# Mutating a nanobody against a YbjN domain-containing protein

The target is a YbjN domain-containing protein from Niveibacterium.

Target sequence: MMSTGYFAREAVTRDTLYEVLDAALMEVEVDGDGDVLVREGIVCYVLLPEPEHDRITLAAQYSFMDDVPHLARLECANRINQEYVLVRAAIDERGKLRFSYHLLLAGGITARQIALSVKRFCAICPQAVAEHAAGLLE

Starting nanobody, numbered sequentially: QVQLQESGGGLVQPGGSLRLSCAASGSISRFNAMGWYRQPPGKQREWVATITDDGTIKYADSVKGRFAISRDNAKNTVYLQMNDLKPEDTAVYYCNADKFFLHSWGQGTQVTVSS

This is the structural model for those sequences.
């Protein structure tokens, strides 16, 4: 299976993700756990959950200023979810704004789908925070 | 992803102490958070304690002052020291690691507090 084309679910690995994103000229890195990330205006993790191996998870986060109340954080996430499709926003246990998006691997996936999805995710997250979290983030 | 294995559960009398350990198959220093959850008999799993990558520690109100979470990055292990145990602390205790909504769970260890 060529790394530039179609991948069956089983052929998608962390190495495959790295190669696809590098070939798409993104600034791709591997962290100390072996997880793939890109620096495309933001830091976006490109995760391959195990043992499920059923999806690629795109993830990014932002930190609120310490004085932003929890309710305001929740309202921010809710407004982002109302206005933006193809991302999910949530407030984590640390009070950070987390974005995610999931790509299903059942039926296979193409290198182009992976690269375009990462580029779009990296464009949407900053836009969403600029619109709904202005003045709230560190 | 990382595999988590809990140990240290058992039967203890009220007022007693136990120390739970959660050994990870890989580095724990890169998780956004690690924590402990518990599932009492016939009830839903509930949050107990969290330790984050930035050092923040949080506890459920029901365990504050009695439980202490800590971690040892060199041993890839997270601990839950449980003191002054009560019958309502009886549950299966699960270790959890969180990396950007990617939760890894252990298999659980039984804690039973009974006279």
């Amino acid at each position: 299976m060529m790394s530039t084309g179609y991948f069956a679910r089983e052929a998608v690995t962390r190495d495959t993700l790295y190669e696809v994103l590098d070939a798409a000229l993104m600034e791709v890195e591997v962290d100390g756990d072996g997880d793939v990330l890109v620096r495309e205006g933001i830091v976006c993790y490109v995760l391959l959950p195990e043992p499920e191996h059923d999806r690629i998870t795109l993830a990014a986060q932002y930190s609120f200023m310490d004085d932003v109340p929890h309710l305001a954080r929740l309202e921010c996430a809710n407004r982002i979810n109302q206005e933006y499709v193809l991302v999910r926003a949530a407030i984590d246990e640390r009070g950070k704004l987390r974005f995610s998006y999931h790509l299903l691997l059942a039926g296979g996936i193409t290198a182009r789908q992976i690269a375009l999805s990462v580029k779009r995710f990296c464009a949407i997250c900053p836009q969403a925070v600029a619109e709904h979290a202005a003045g709230l983030l560190e | 992803q990382v595999q988590l294995q809990e140990s240290g559960g058992g039967l203890v009398q009220p007022g007693g102490s136990l120390r739970l350990s959660c050994a990870a198959s890989g580095s724990i220093s890169r998780f956004n958070a690690m924590g402990w959850y518990r599932q009492p008999p016939g009830k839903q799993r509930e949050w107990v304690a969290t330790i984050t990558d930035d050092g923040t520690i949080k506890y459920a109100d029901s365990v504050k002052g009695r439980f202490a979470i800590s971690r040892d990055n060199a041993k890839n292990t997270v601990y839950l020291q449980m003191n002054d145990l009560k019958p309502e602390d009886t549950a299966v205790y699960y270790c959890n690691a969180d990396k950007f909504f990617l939760h890894s769970w252990g298999q659980g260890t039984q804690v039973t507090v009974s006279s």

Nothing here is measured: every structure and every effect on binding is a model's prediction.

## S to G at position 27, F to M at position 100

If these mutations are engineered into CDR1 and CDR3, the target is predicted to find the binder an unchanged partner. Binder S27 only grazes target D33, and glycine makes no steady contact. Methionine, also hydrophobic, covers the same target strand residues as F100: Y45, A59, A60 and Q61. The starting design remains the baseline.

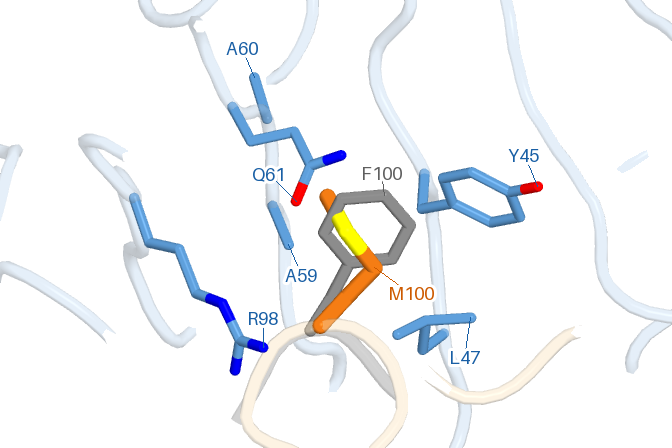
F to M at position 100 near target Y45, A59 and Q61, with the old side chain gray, the new orange and target residues blue. Dashes in these pictures mark polar contacts in a single prediction; the text counts only contacts that most of the models share.

## F to T at position 100, F to D at position 101

If you make both CDR3 mutations, predicted binding stays put. The smaller threonine reaches only target A59. Binder F101 lies against target R98, F99 and S100, whereas aspartate forms salt bridges with target R88 and R98, perhaps offsetting the lost packing.

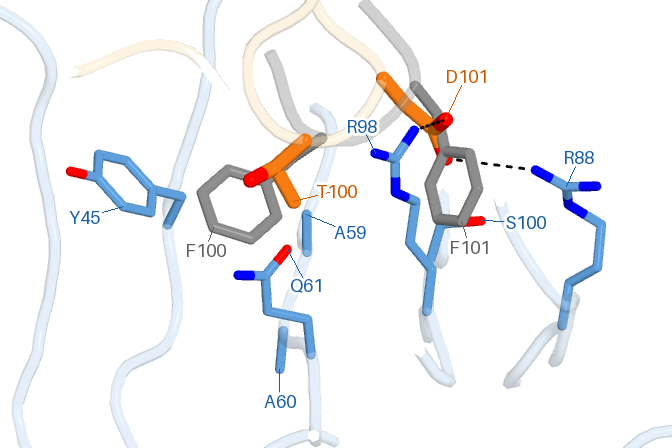
F to T at position 100 and F to D at position 101, with target A59, R88 and R98.

## S to N at position 27

Relative to the baseline, this variant probably binds the same. Asparagine, like serine, merely brushes target D33.

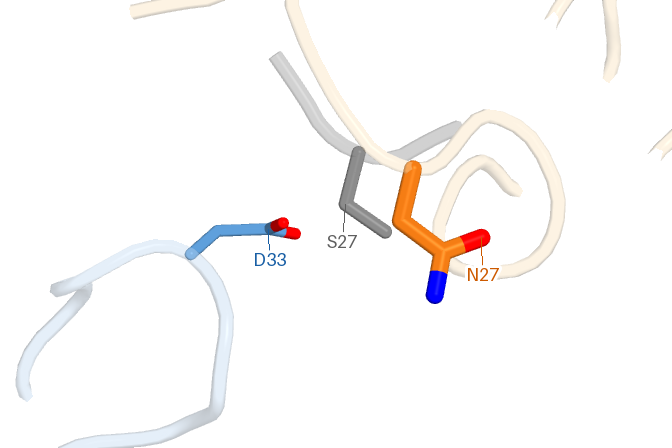
S to N at position 27, with target D33.

## T to N at position 52, D to Y at position 98

This pair seems to leave predicted affinity intact. In CDR2, asparagine rests against target R94 as threonine does. In CDR3, tyrosine replaces a salt bridge to target R98 with a hydrogen bond, so a neutral polar partner may suffice.

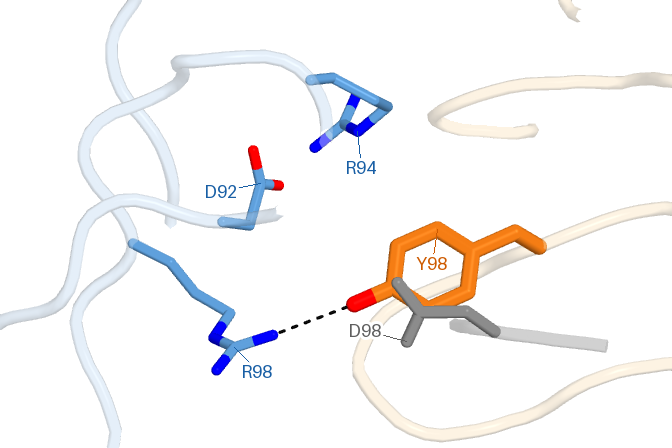
D to Y at position 98, with target D92, R94 and R98.

## N to E at position 32, T to D at position 52

With these acids engineered in, the target is expected to find the binder an unchanged partner. Binder N32, in CDR1, touches target R94 and hydrogen-bonds to R98; glutamate makes only a backbone hydrogen bond to R94. Binder D52 adds salt bridges to target R94 and K96, possibly compensating.

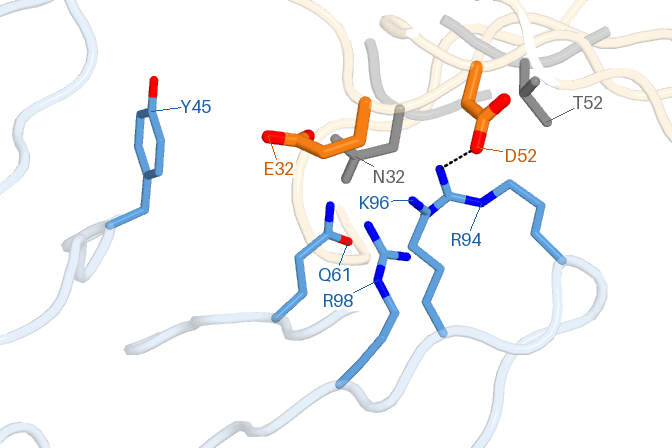
N to E at position 32 and T to D at position 52, with target R94, K96 and R98.

## N to K at position 32, F to V at position 101

If you make these mutations, predicted binding goes down. The variant has no reliable pose, so its contacts are unknown. Lysine would bring positive charge toward target R94 and R98, and valine offers less surface than phenylalanine; either could matter.

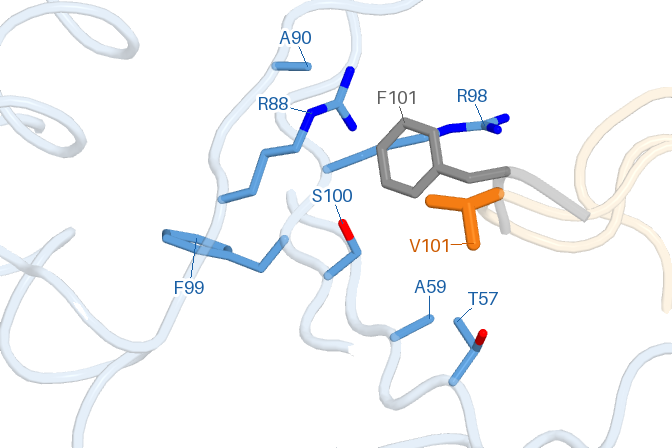
F to V at position 101, with target T57, R98 and F99.

## S to A at position 27

Compared with the baseline, the alanine variant probably binds the same. It too only skims target D33, suggesting that the serine hydroxyl contributes little.

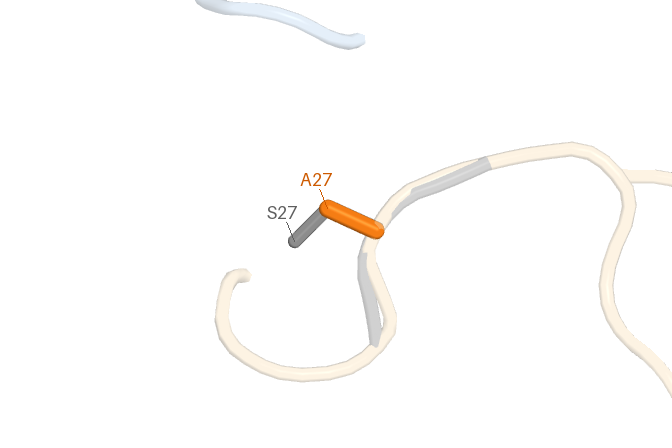
S to A at position 27, with the old binder laid onto the new pose and no target residue close enough to draw.

## D to G at position 98, F to P at position 101

These mutations seem to diminish predicted affinity, and the binder's placement becomes uncertain. Glycine cannot form the salt bridge to target R98. Its flexibility and proline's rigidity could also reshape CDR3.

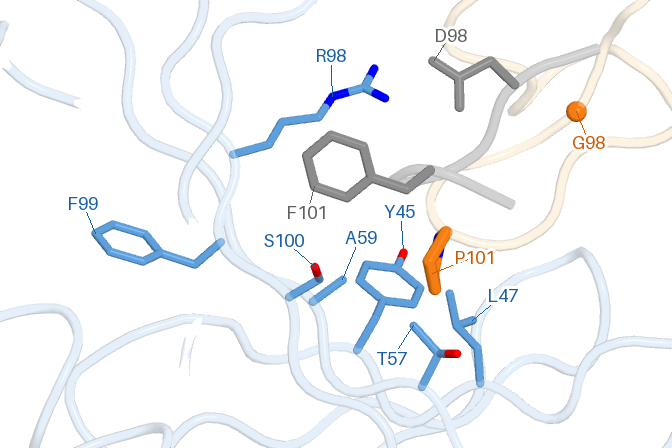
D to G at position 98 and F to P at position 101, laid onto the baseline pose near target T57, R98 and F99.

## F to V at position 101

With valine alone engineered in, the target is predicted to find the binder an unchanged partner. Valine touches target T57 instead of R98, F99 and S100, and binder F100 gains a backbone hydrogen bond to target R98. The earlier loss therefore probably involves binder K32, alone or in combination.

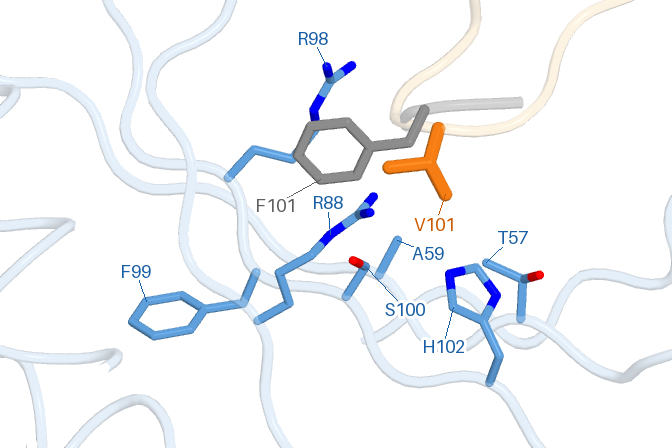
F to V at position 101, with target T57, R98 and F99.

## D to W at position 98, F to V at position 100

If you make this pair, computed binding goes down, and no dependable pose emerges. Tryptophan removes the charge facing target R98, while valine shrinks the side chain covering target Y45 through Q61. Yet tyrosine at binder position 98 and threonine at 100 are tolerated in other pairs, so neither charge nor size fully explains this.

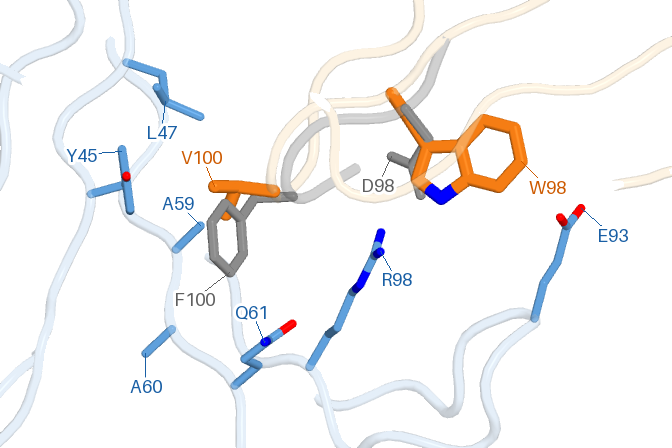
D to W at position 98 and F to V at position 100, laid onto the baseline pose near target Y45, A59 and R98.

## N to T at position 32, F to W at position 101

Against the baseline, this variant probably binds the same. Threonine preserves asparagine's contact with target R94 and hydrogen bond to R98. Tryptophan, despite its size, packs only against target R98.

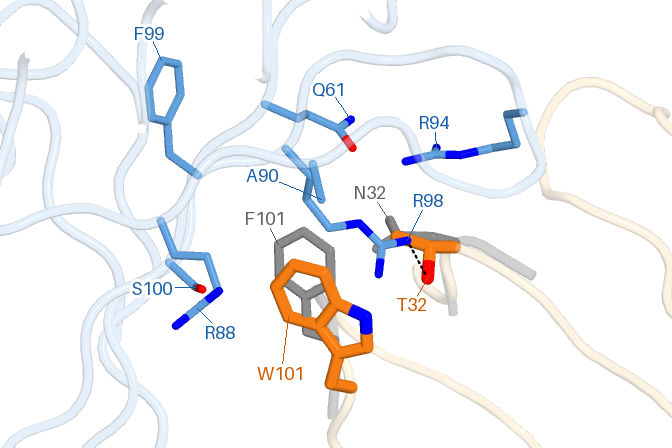
N to T at position 32 and F to W at position 101, with target R94 and R98.

## R to Y at position 30, N to H at position 32

These CDR1 mutations seem to enhance predicted affinity. Tyrosine gives up arginine's salt bridge to target D33, but lies along D31, G32 and D33 and hydrogen-bonds to the G32 backbone. Histidine hydrogen-bonds to both target R94 and R98, where asparagine bonds only to R98. Either may drive the gain, and this variant becomes the baseline.

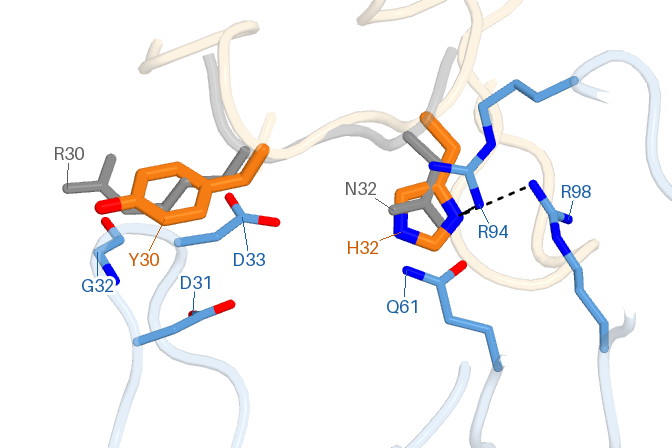
R to Y at position 30 and N to H at position 32, with target D31, G32, D33, R94 and R98.

## S to I at position 27, F to W at position 101

If these larger residues are engineered in, the target is expected to find the binder an unchanged partner. Isoleucine reaches target G32 and makes a backbone hydrogen bond to D33. Binder F101 now meets target A90, D92 and R98, and tryptophan adds I91. Binder K99, however, loses its salt bridge to target D33, perhaps cancelling any benefit.

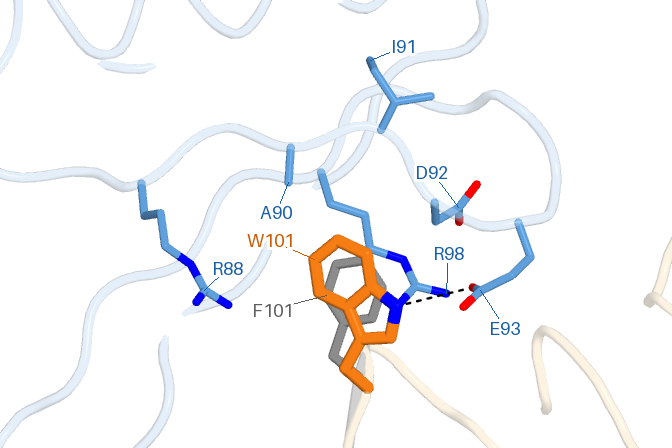
F to W at position 101, with target A90, I91, D92 and R98.

## K to R at position 99, L to I at position 102

If you make these CDR3 mutations, predicted binding goes up. Lysine pairs with target D31, D33 and D35 and touches Y45; arginine keeps only the D35 salt bridge. Isoleucine retains leucine's hydrophobic contact with target L47 and P49 and adds T57.

Binder Y30 also shifts from target D31 and G32 to hydrogen-bond with D35. Fit may matter more than the number of charge pairs, though neither mutation is isolated. Both enter the baseline.

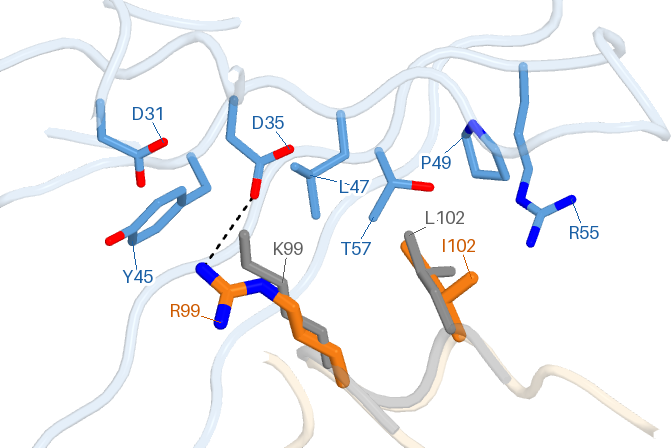
K to R at position 99 and L to I at position 102, with target D35, L47, P49 and T57.

## D to G at position 53, F to V at position 100

Relative to the baseline, this variant probably binds far worse, and its pose is unresolved. Glycine removes a CDR2 salt bridge to target R94. Valine replaces a ring whose contacts now also include target L47 and R98. Valine here appears in an earlier losing pair too, which is suggestive but does not isolate it.

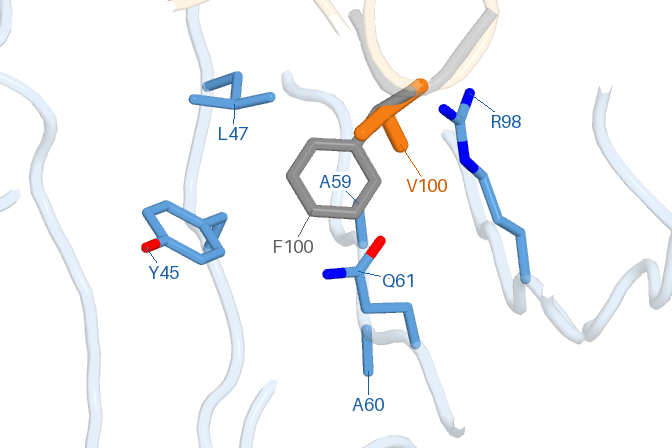
F to V at position 100, laid onto the baseline pose near target Y45, L47, A59 and Q61.

## F to G at position 101

This mutation seems to enhance predicted affinity. Phenylalanine packs against target A90, D92 and R98, whereas glycine scarcely reaches R98, and binder K58 loses a salt bridge to target E93. The contacts do not explain the gain; a freer backbone may help CDR3 settle. Glycine joins the baseline.

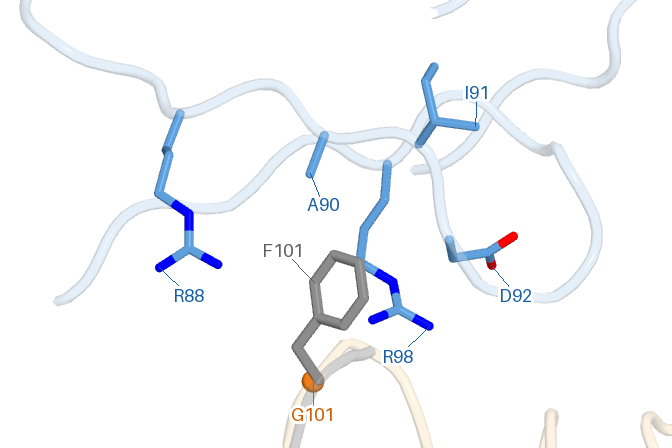
F to G at position 101, with target A90, D92 and R98.

## T to F at position 52, I to L at position 102

With these mutations engineered in, the target is predicted to find the binder a much looser partner. Phenylalanine meets target E93 and R94 as threonine does, while leucine loses target T57. Binder A33 also loses target E93, and binder F100 loses target A60. Since earlier baselines carry leucine, crowding by the new ring is plausible but unproven.

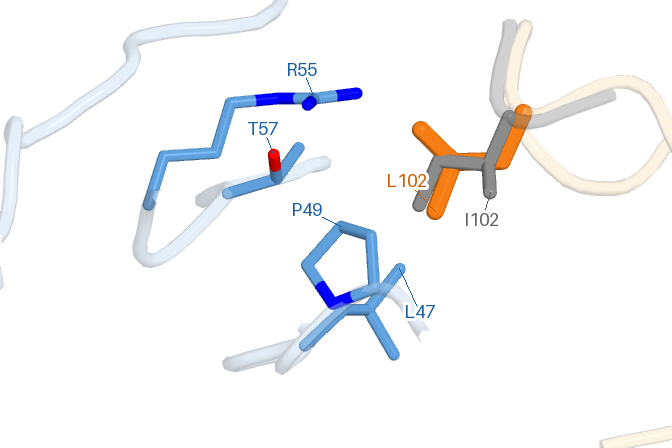
I to L at position 102, with target L47, P49 and T57.

## T to I at position 52, T to S at position 56

If you make these CDR2 mutations, predicted binding stays put. Isoleucine, branched like threonine, keeps contact with target E93 and R94. Neither residue at binder position 56 steadily touches the target. The baseline stands.

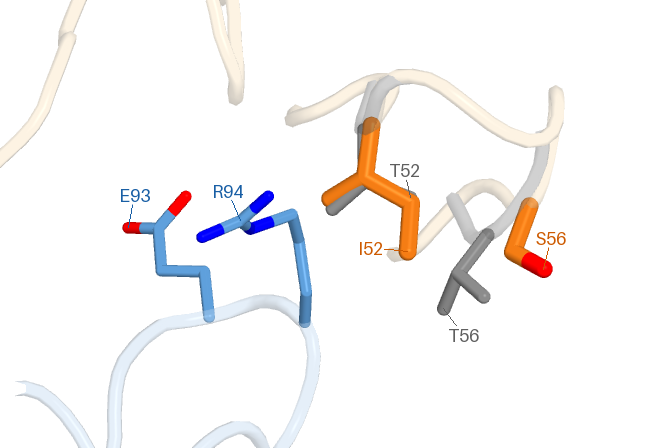
T to I at position 52 and T to S at position 56, with target E93 and R94.

## The resulting design

The best design carries Y30, H32, R99, G101 and I102. It is predicted to bind far better than the start, with moderate confidence in the modelled interface.

Final sequence: QVQLQESGGGLVQPGGSLRLSCAASGSISYFHAMGWYRQPPGKQREWVATITDDGTIKYADSVKGRFAISRDNAKNTVYLQMNDLKPEDTAVYYCNADRFGIHSWGQGTQVTVSS

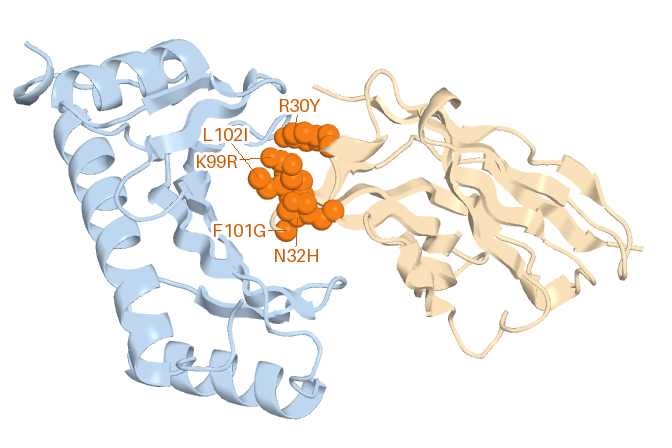
The final complex, with the target pale blue, the binder pale orange and mutated side chains as orange spheres.

## What this target wants

The predictions favor hydrophobic cover for the target's strands: binder F100 over Y45, L47, A59, A60 and Q61, and binder I102 against L47, P49 and T57. Methionine appears acceptable at binder position 100, while glycine is preferred to phenylalanine at 101.

Around this patch, they favor complementary polar groups. Target D35 takes a salt bridge from binder R99 and a hydrogen bond from binder Y30. Target R94 and R98 take hydrogen bonds from binder H32 and salt bridges from binder D53 and D98, respectively. Binder position 52 accepts modest side chains, and 27 is permissive.

The binder residues to avoid are K32, F52, G53, G98, W98, V100 and P101, although each is seen only in paired mutations, so its individual cost remains uncertain.